Designing a minibinder against a Mesorhizobium YbaK domain protein

The surface that the binder covers is a patchwork of loops, strands and short stretches of helix, where hydrophobic side chains lie among charged ones. It belongs to a YbaK/aminoacyl-tRNA synthetase-associated domain-containing protein from Mesorhizobium, and the binder is a 92-residue minibinder.

Target sequence: MSPLVKEFLETAGAVFSVHNHAPLISFDDAREILPHDPEDMVKGLTFSHSDGGLAIVALRAKDKADYKKIADALGMRRADLKMAEPADVARKVDMEIGGIVPLPINGTRVLIDRAVLERDEIVCGTGRNTATLVISRDEWLRAAQGEIGDFSKQA

Starting binder: SEEEEEDEKLDKYYEMIKQIMKRVKKRDKKGGMDKIVRKYVKKIRKLMKRIDKADPASRKKILRKLERAVYYLKFFLLFGDDDDFLEEEEED

All structures here are computed, and the effect of each substitution is inferred from a modelled interface rather than measured. Each variant is made from, and compared with, the best design so far, called the template. Target residues are marked as such, and all others are the binder's.

What does Y71M do in the binder's third helix? The starting design has no reliable pose, so Y71 has no contacts to assign.

Result: Predicted binding is far stronger, and this variant becomes the template. M71 rests against target P86 and I97. A slim, flexible methionine probably fits this hydrophobic spot better than a rigid phenol ring.

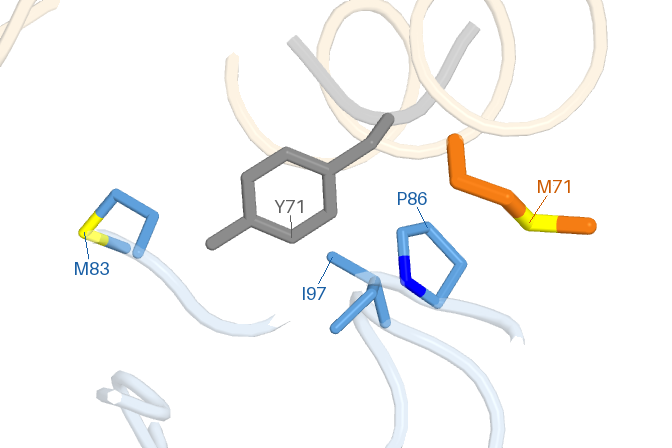
Y71M beside target M83, P86 and I97, with the old side chain gray, the new one orange and target residues blue. Dashes in these pictures mark polar contacts in a single prediction; the text goes by what most predictions agree on, which may be fewer bonds.

How do L77F, F79W and D83Y fare together? In helix 3, L77 touches target S26 and forms a backbone-to-backbone hydrogen bond with target F27, while F79 lies against target K43, A61 and G98. Loop residue D83 has no lasting contact.

Result: Predicted affinity falls sharply, and the template stays. The model finds no convincing pose. Larger rings at 77 and 79 may crowd the interface, though no one substitution can be blamed.

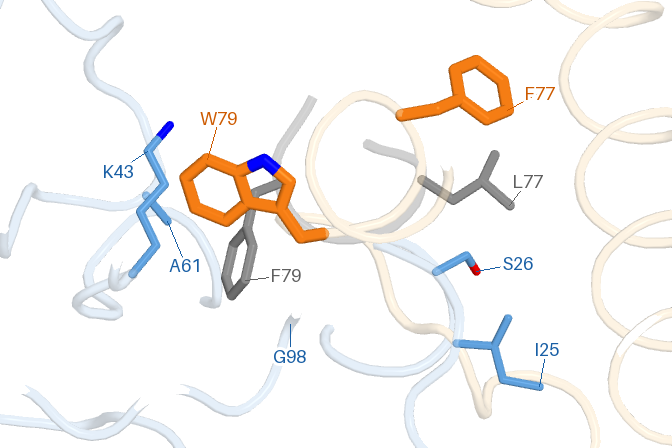
F79W and L77F laid onto the earlier pose, with target I25, S26, K43, A61 and G98.

What about E67Q, where the helix 3 glutamate leans on target P86?

Result: Predicted binding is much weaker, with no dependable pose, so E67 stays. Glutamine has nearly the same shape, which suggests that the charge matters, but the contacts do not show why.

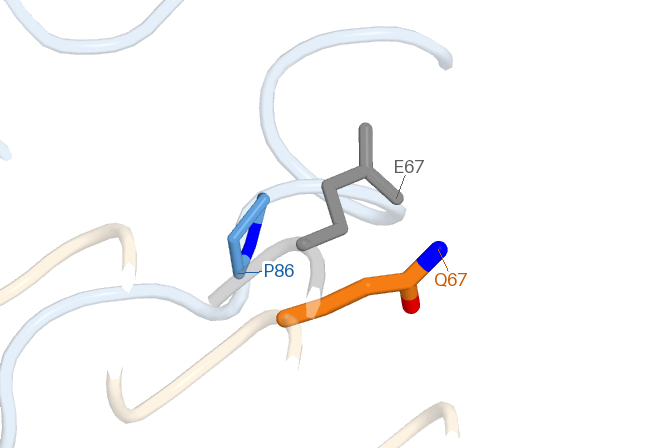
E67Q beside target P86.

What follows from L86V in the binder's tail loop, where leucine meets target Y67 and L81?

Result: Predicted affinity falls, and the template keeps L86. Valine only grazes target R78, and Q19 and K74 lose their packing against target I25. The shorter side chain seems to reach the hydrophobic patch less well.

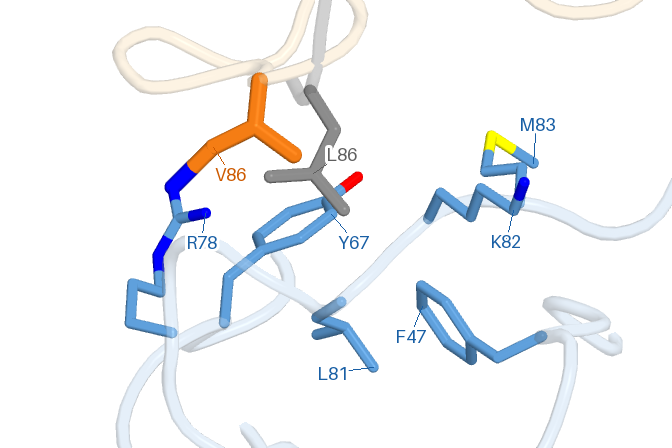
L86V among target F47, Y67, R78, L81, K82 and M83.

What happens with K74H, L78M and D84E? In helix 3, K74 touches target I25 and pairs with target E96, and L78 touches target S26. In the tail, D84 contacts target Y67, makes a backbone hydrogen bond to target R78 and forms a salt bridge with target K153.

Result: Predicted binding is about the same, so the template stands. H74 hydrogen-bonds to the backbone of target L24, M78 spreads across target L24, I25 and S26, and E84 pairs with target R78 and K153. Losses, including the salt bridge from D82 to target K153, may offset these gains.

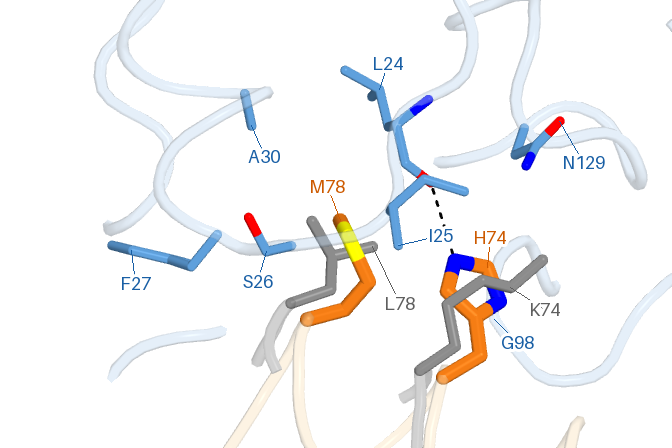
L78M and K74H with target L24, I25, S26, F27, A30, G98 and N129.

And if K74H and L78M come with K30E instead? K74 and L78 start from the same contacts, and K30, in helix 1, forms a salt bridge with target D28.

Result: Predicted affinity rises, and all three substitutions enter the template. H74 again bonds to the backbone of target L24, and M78 again covers target L24 to S26, which plausibly helps. Yet E30 now faces a like charge in target D28, so the contacts do not explain why this combination outdoes the previous one.

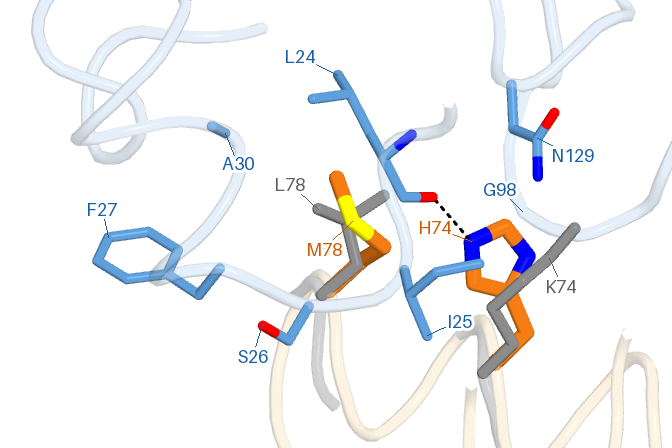
L78M and K74H in this variant, with target L24, I25, S26, F27, A30, G98 and N129.

What does R68M do? This helix 3 arginine hydrogen-bonds to the backbone of target A84, pairs with target E85 and lies against target P86.

Result: Predicted binding is weaker, and R68 is retained. Methionine packs against target E85 and P86 but can form neither polar bond. R64 picks up a salt bridge to target E85, apparently too little to compensate.

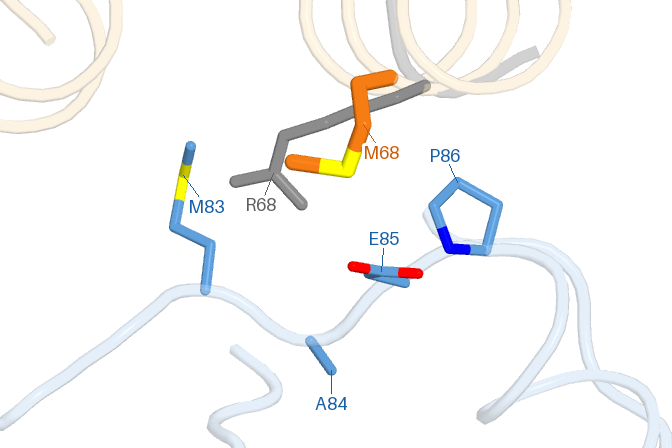
R68M with target M83, A84, E85 and P86.

How does H74L fare, given that H74 touches target I25 and G98 and bonds to the backbone of target L24?

Result: Predicted affinity drops steeply, so histidine stays. Of those contacts, leucine keeps only target I25. Both histidine and the earlier lysine have a polar partner, so this position probably needs more than hydrophobic packing.

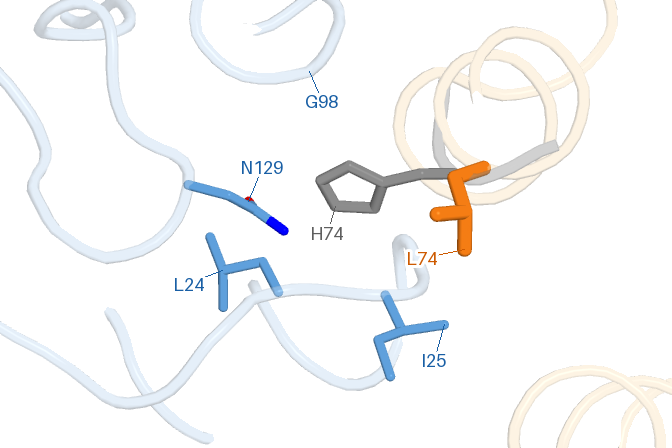
H74L with target L24, I25, G98 and N129.

What comes of M16L, R68Q and M71L together? M16, in helix 1, brushes target N129, R68 engages target A84, E85 and P86, and M71 sits on target P86 and I97.

Result: The variant is dropped, as predicted binding is far weaker. L16 grazes target I25, while Q68 and L71 each keep only target P86. Losing both the arginine's polar bonds and the reach to target I97 is a likely cause, though their shares cannot be separated.

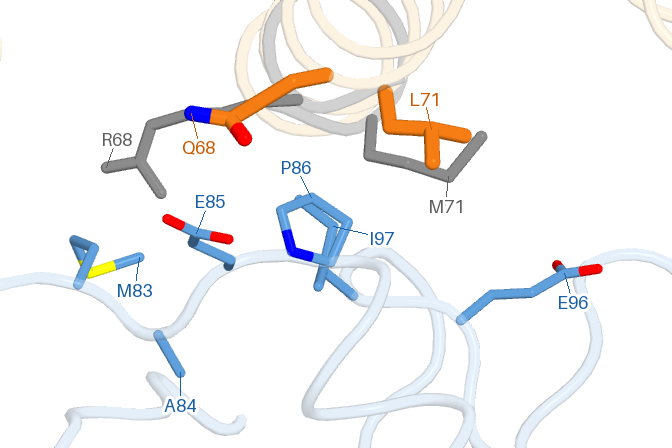
R68Q and M71L with target M83, A84, E85, P86, E96 and I97.

What about R68P, at the same arginine that holds target A84, E85 and P86?

Result: Predicted affinity falls a long way, no reliable pose remains, and the template is unchanged. Proline cannot make arginine's polar bonds and, lacking a backbone NH, may also distort helix 3.

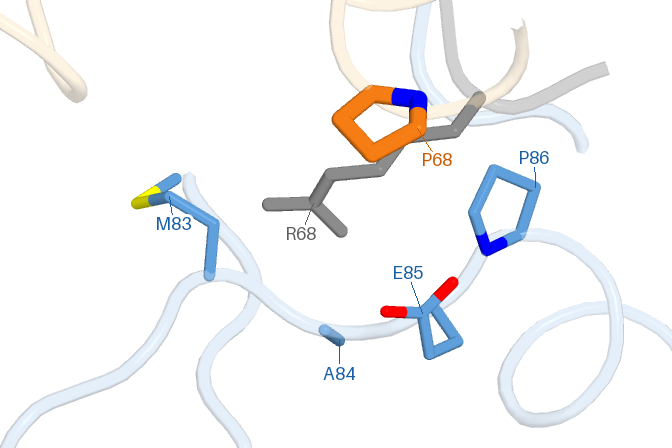
R68P laid onto the earlier pose, with target M83, A84, E85 and P86.

What is the effect of F79M, where the ring lies against target K43 and A61?

Result: Predicted binding is much weaker and the pose becomes uncertain, so F79 stays. Since tryptophan also appears in a variant without a settled pose, the site may need the particular size and flat shape of phenylalanine.

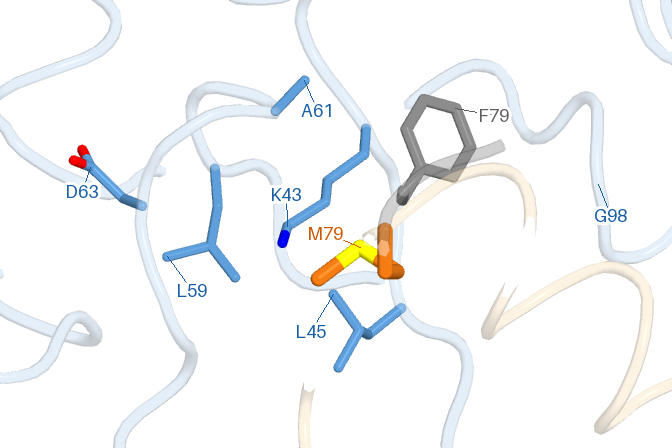
F79M laid onto the earlier pose, with target K43, L45, L59, A61, D63 and G98.

How do R64E, D84E and E87K play out? Neither R64 in helix 3 nor E87 in the tail has a steady contact, while D84 touches target Y67 and pairs with target R78 and K153.

Result: Predicted affinity falls, and none is kept. E84 preserves the aspartate's contacts, and E64 and K87 find no partners. L86 slips off target Y67 and L81, so a shifted tail may be responsible.

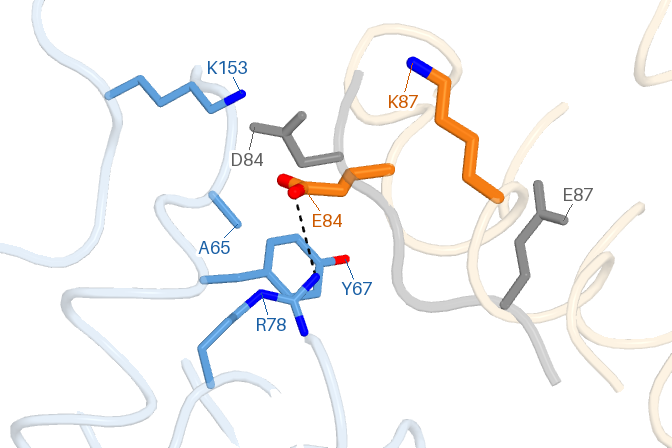
D84E and E87K with target A65, Y67, R78 and K153.

What does L86V do on the present template, where leucine contacts target Y67, L81 and M83?

Result: Predicted binding hardly changes, and L86 stays. Valine again makes only glancing contacts, but D84 gains a hydrogen bond to the backbone of target Y67. The cost of the shorter side chain seems to depend on how the rest of the binder settles.

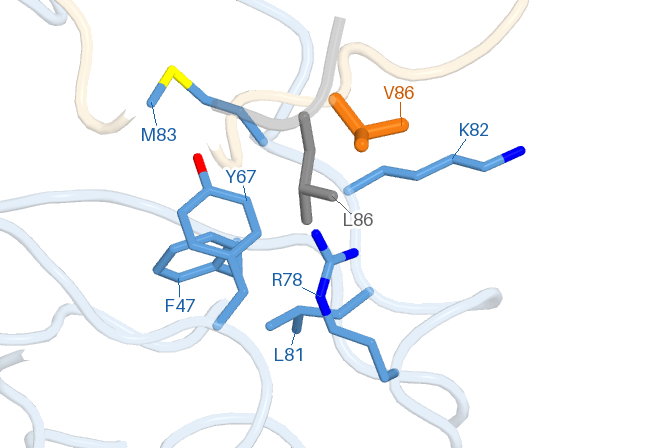
L86V on this template, among target F47, Y67, R78, L81, K82 and M83.

What happens with R27F, G32R and I36L? R27, in helix 1, skims target S26, F27 and D28. G32 in the following loop and I36 in helix 2 have no stable contact.

Result: Predicted binding is stronger, and the template takes all three. The binder's F27 packs against target S26, R32 and K26 both form salt bridges with target D28, and L36 stays clear of the target. Better charge pairing around that aspartate is a plausible reason, though no substitution is tested alone.

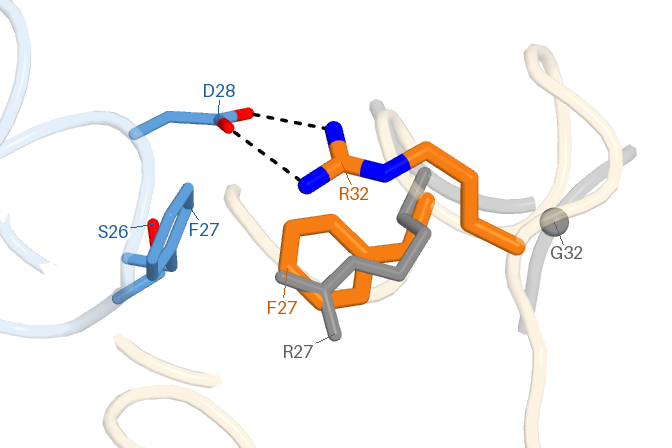
R27F and G32R with target S26, F27 and D28.

What about R32L, E67L and F85Y? R32 pairs with target D28, E67 leans on target P86, and F85 in the tail touches target M83.

Result: Predicted affinity falls heavily, leaving the template as it is. Y85 adds target Y67, but L67 scarcely reaches target P86, and neither L32 nor K26 pairs with target D28. Removing the two charged side chains probably costs more than the tyrosine offers.

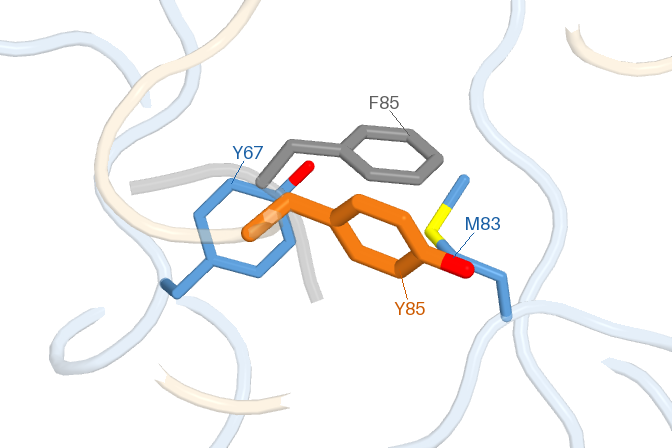
F85Y with target Y67 and M83.

How do I20L, F85K and E89K fare? I20, in helix 1, brushes target I25. In the tail, F85 rests on target M83 and E89 has no regular partner.

Result: Predicted binding is far weaker, and the variant is set aside. L20 sits more firmly on target I25, but K85 only grazes target R78, and K89 target A79 and D80. D82 and D84 also lose packing, which suggests that the two lysines unsettle the tail.

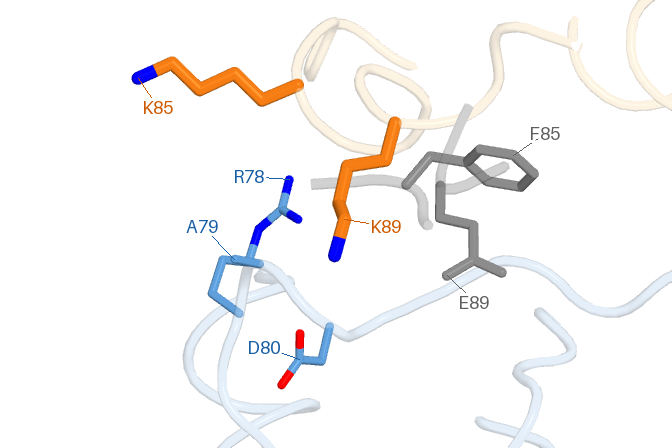
F85K and E89K with target R78, A79 and D80, the old binder laid onto the new pose.

What follows from I20V, M71I and E89I? I20 lightly touches target I25, M71 lies on target P86 and I97, and E89 has no steady contact.

Result: Predicted affinity is much lower, so the template holds. The new residues keep the same partners, but E67, R68 and Y72 lose packing against target P86, E85 and M83, respectively. A β-branched isoleucine at 71 may seat the helix differently, though it is not tested alone.

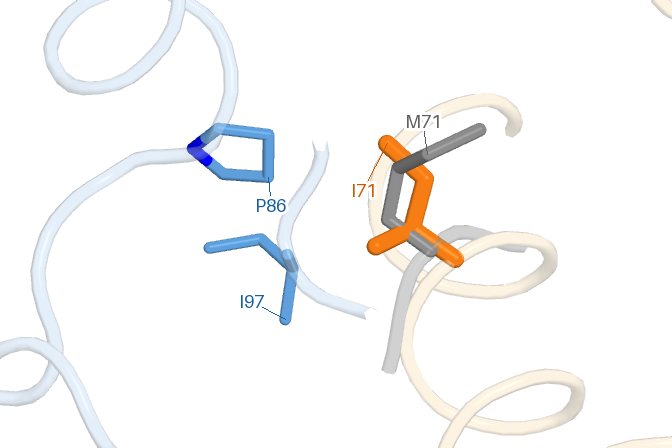
M71I with target P86 and I97.

What do R32E, L77V and F79E do? R32 pairs with target D28, L77 touches target I25 and S26 and shares a backbone hydrogen bond with target F27, and F79 meets target K43 and A61.

Result: Predicted binding weakens greatly, no trustworthy pose emerges, and the template stays. E32 could repel target D28, valine offers less reach, and E79 puts a charge where a ring packs. Any of these could contribute.

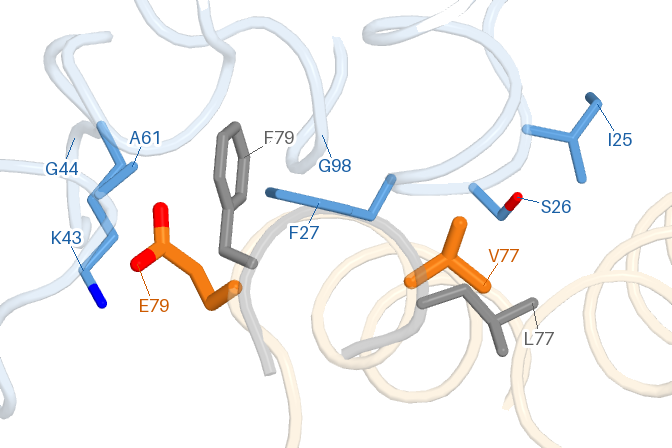
F79E and L77V laid onto the earlier pose, with target I25, S26, F27, K43, G44, A61 and G98.

The best design overall carries R27F, K30E, G32R, I36L, Y71M, K74H and L78M. Its modelled interface is confident, and its predicted binding is far stronger than that of the start.

Final binder: SEEEEEDEKLDKYYEMIKQIMKRVKKFDKEGRMDKLVRKYVKKIRKLMKRIDKADPASRKKILRKLERAVMYLHFFLMFGDDDDFLEEEEED

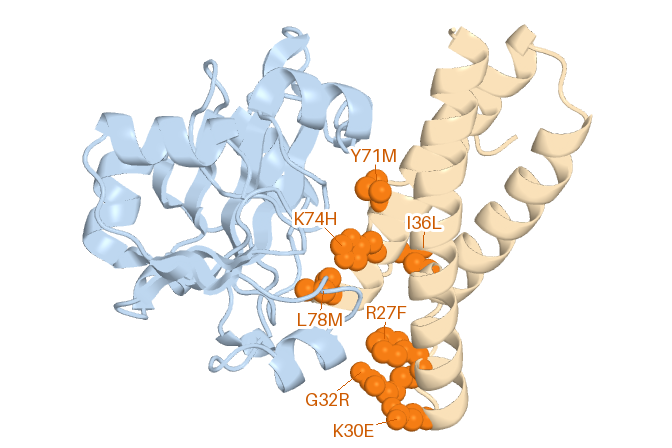
The final complex, with the target pale blue, the binder pale orange and side chains that differ from the start as orange spheres.

What, then, does this target want? The predictions favor an interface carried by helix 3, with methionine at 71 on target P86 and I97, and phenylalanine at 79 on target K43 and A61. They also favor glutamate at 67, arginine at 68 to bond with target A84 and E85, and a polar residue at 74, where histidine reaches the backbone of target L24. Y72 and F75 add aromatic packing around target I97, although neither is varied.

With less certainty, the predictions favor L77 and M78 along target I25 and S26, positive side chains at 26 and 32 near target D28, and a tail with acidic residues near target K153 and hydrophobic ones at 85 and 86. They argue against proline in helix 3, replacing F79, and removing the charge at 67 or 68 or the polar group at 74. Even conservative swaps at 71 call for caution, since leucine and isoleucine appear only in variants with far weaker predicted binding.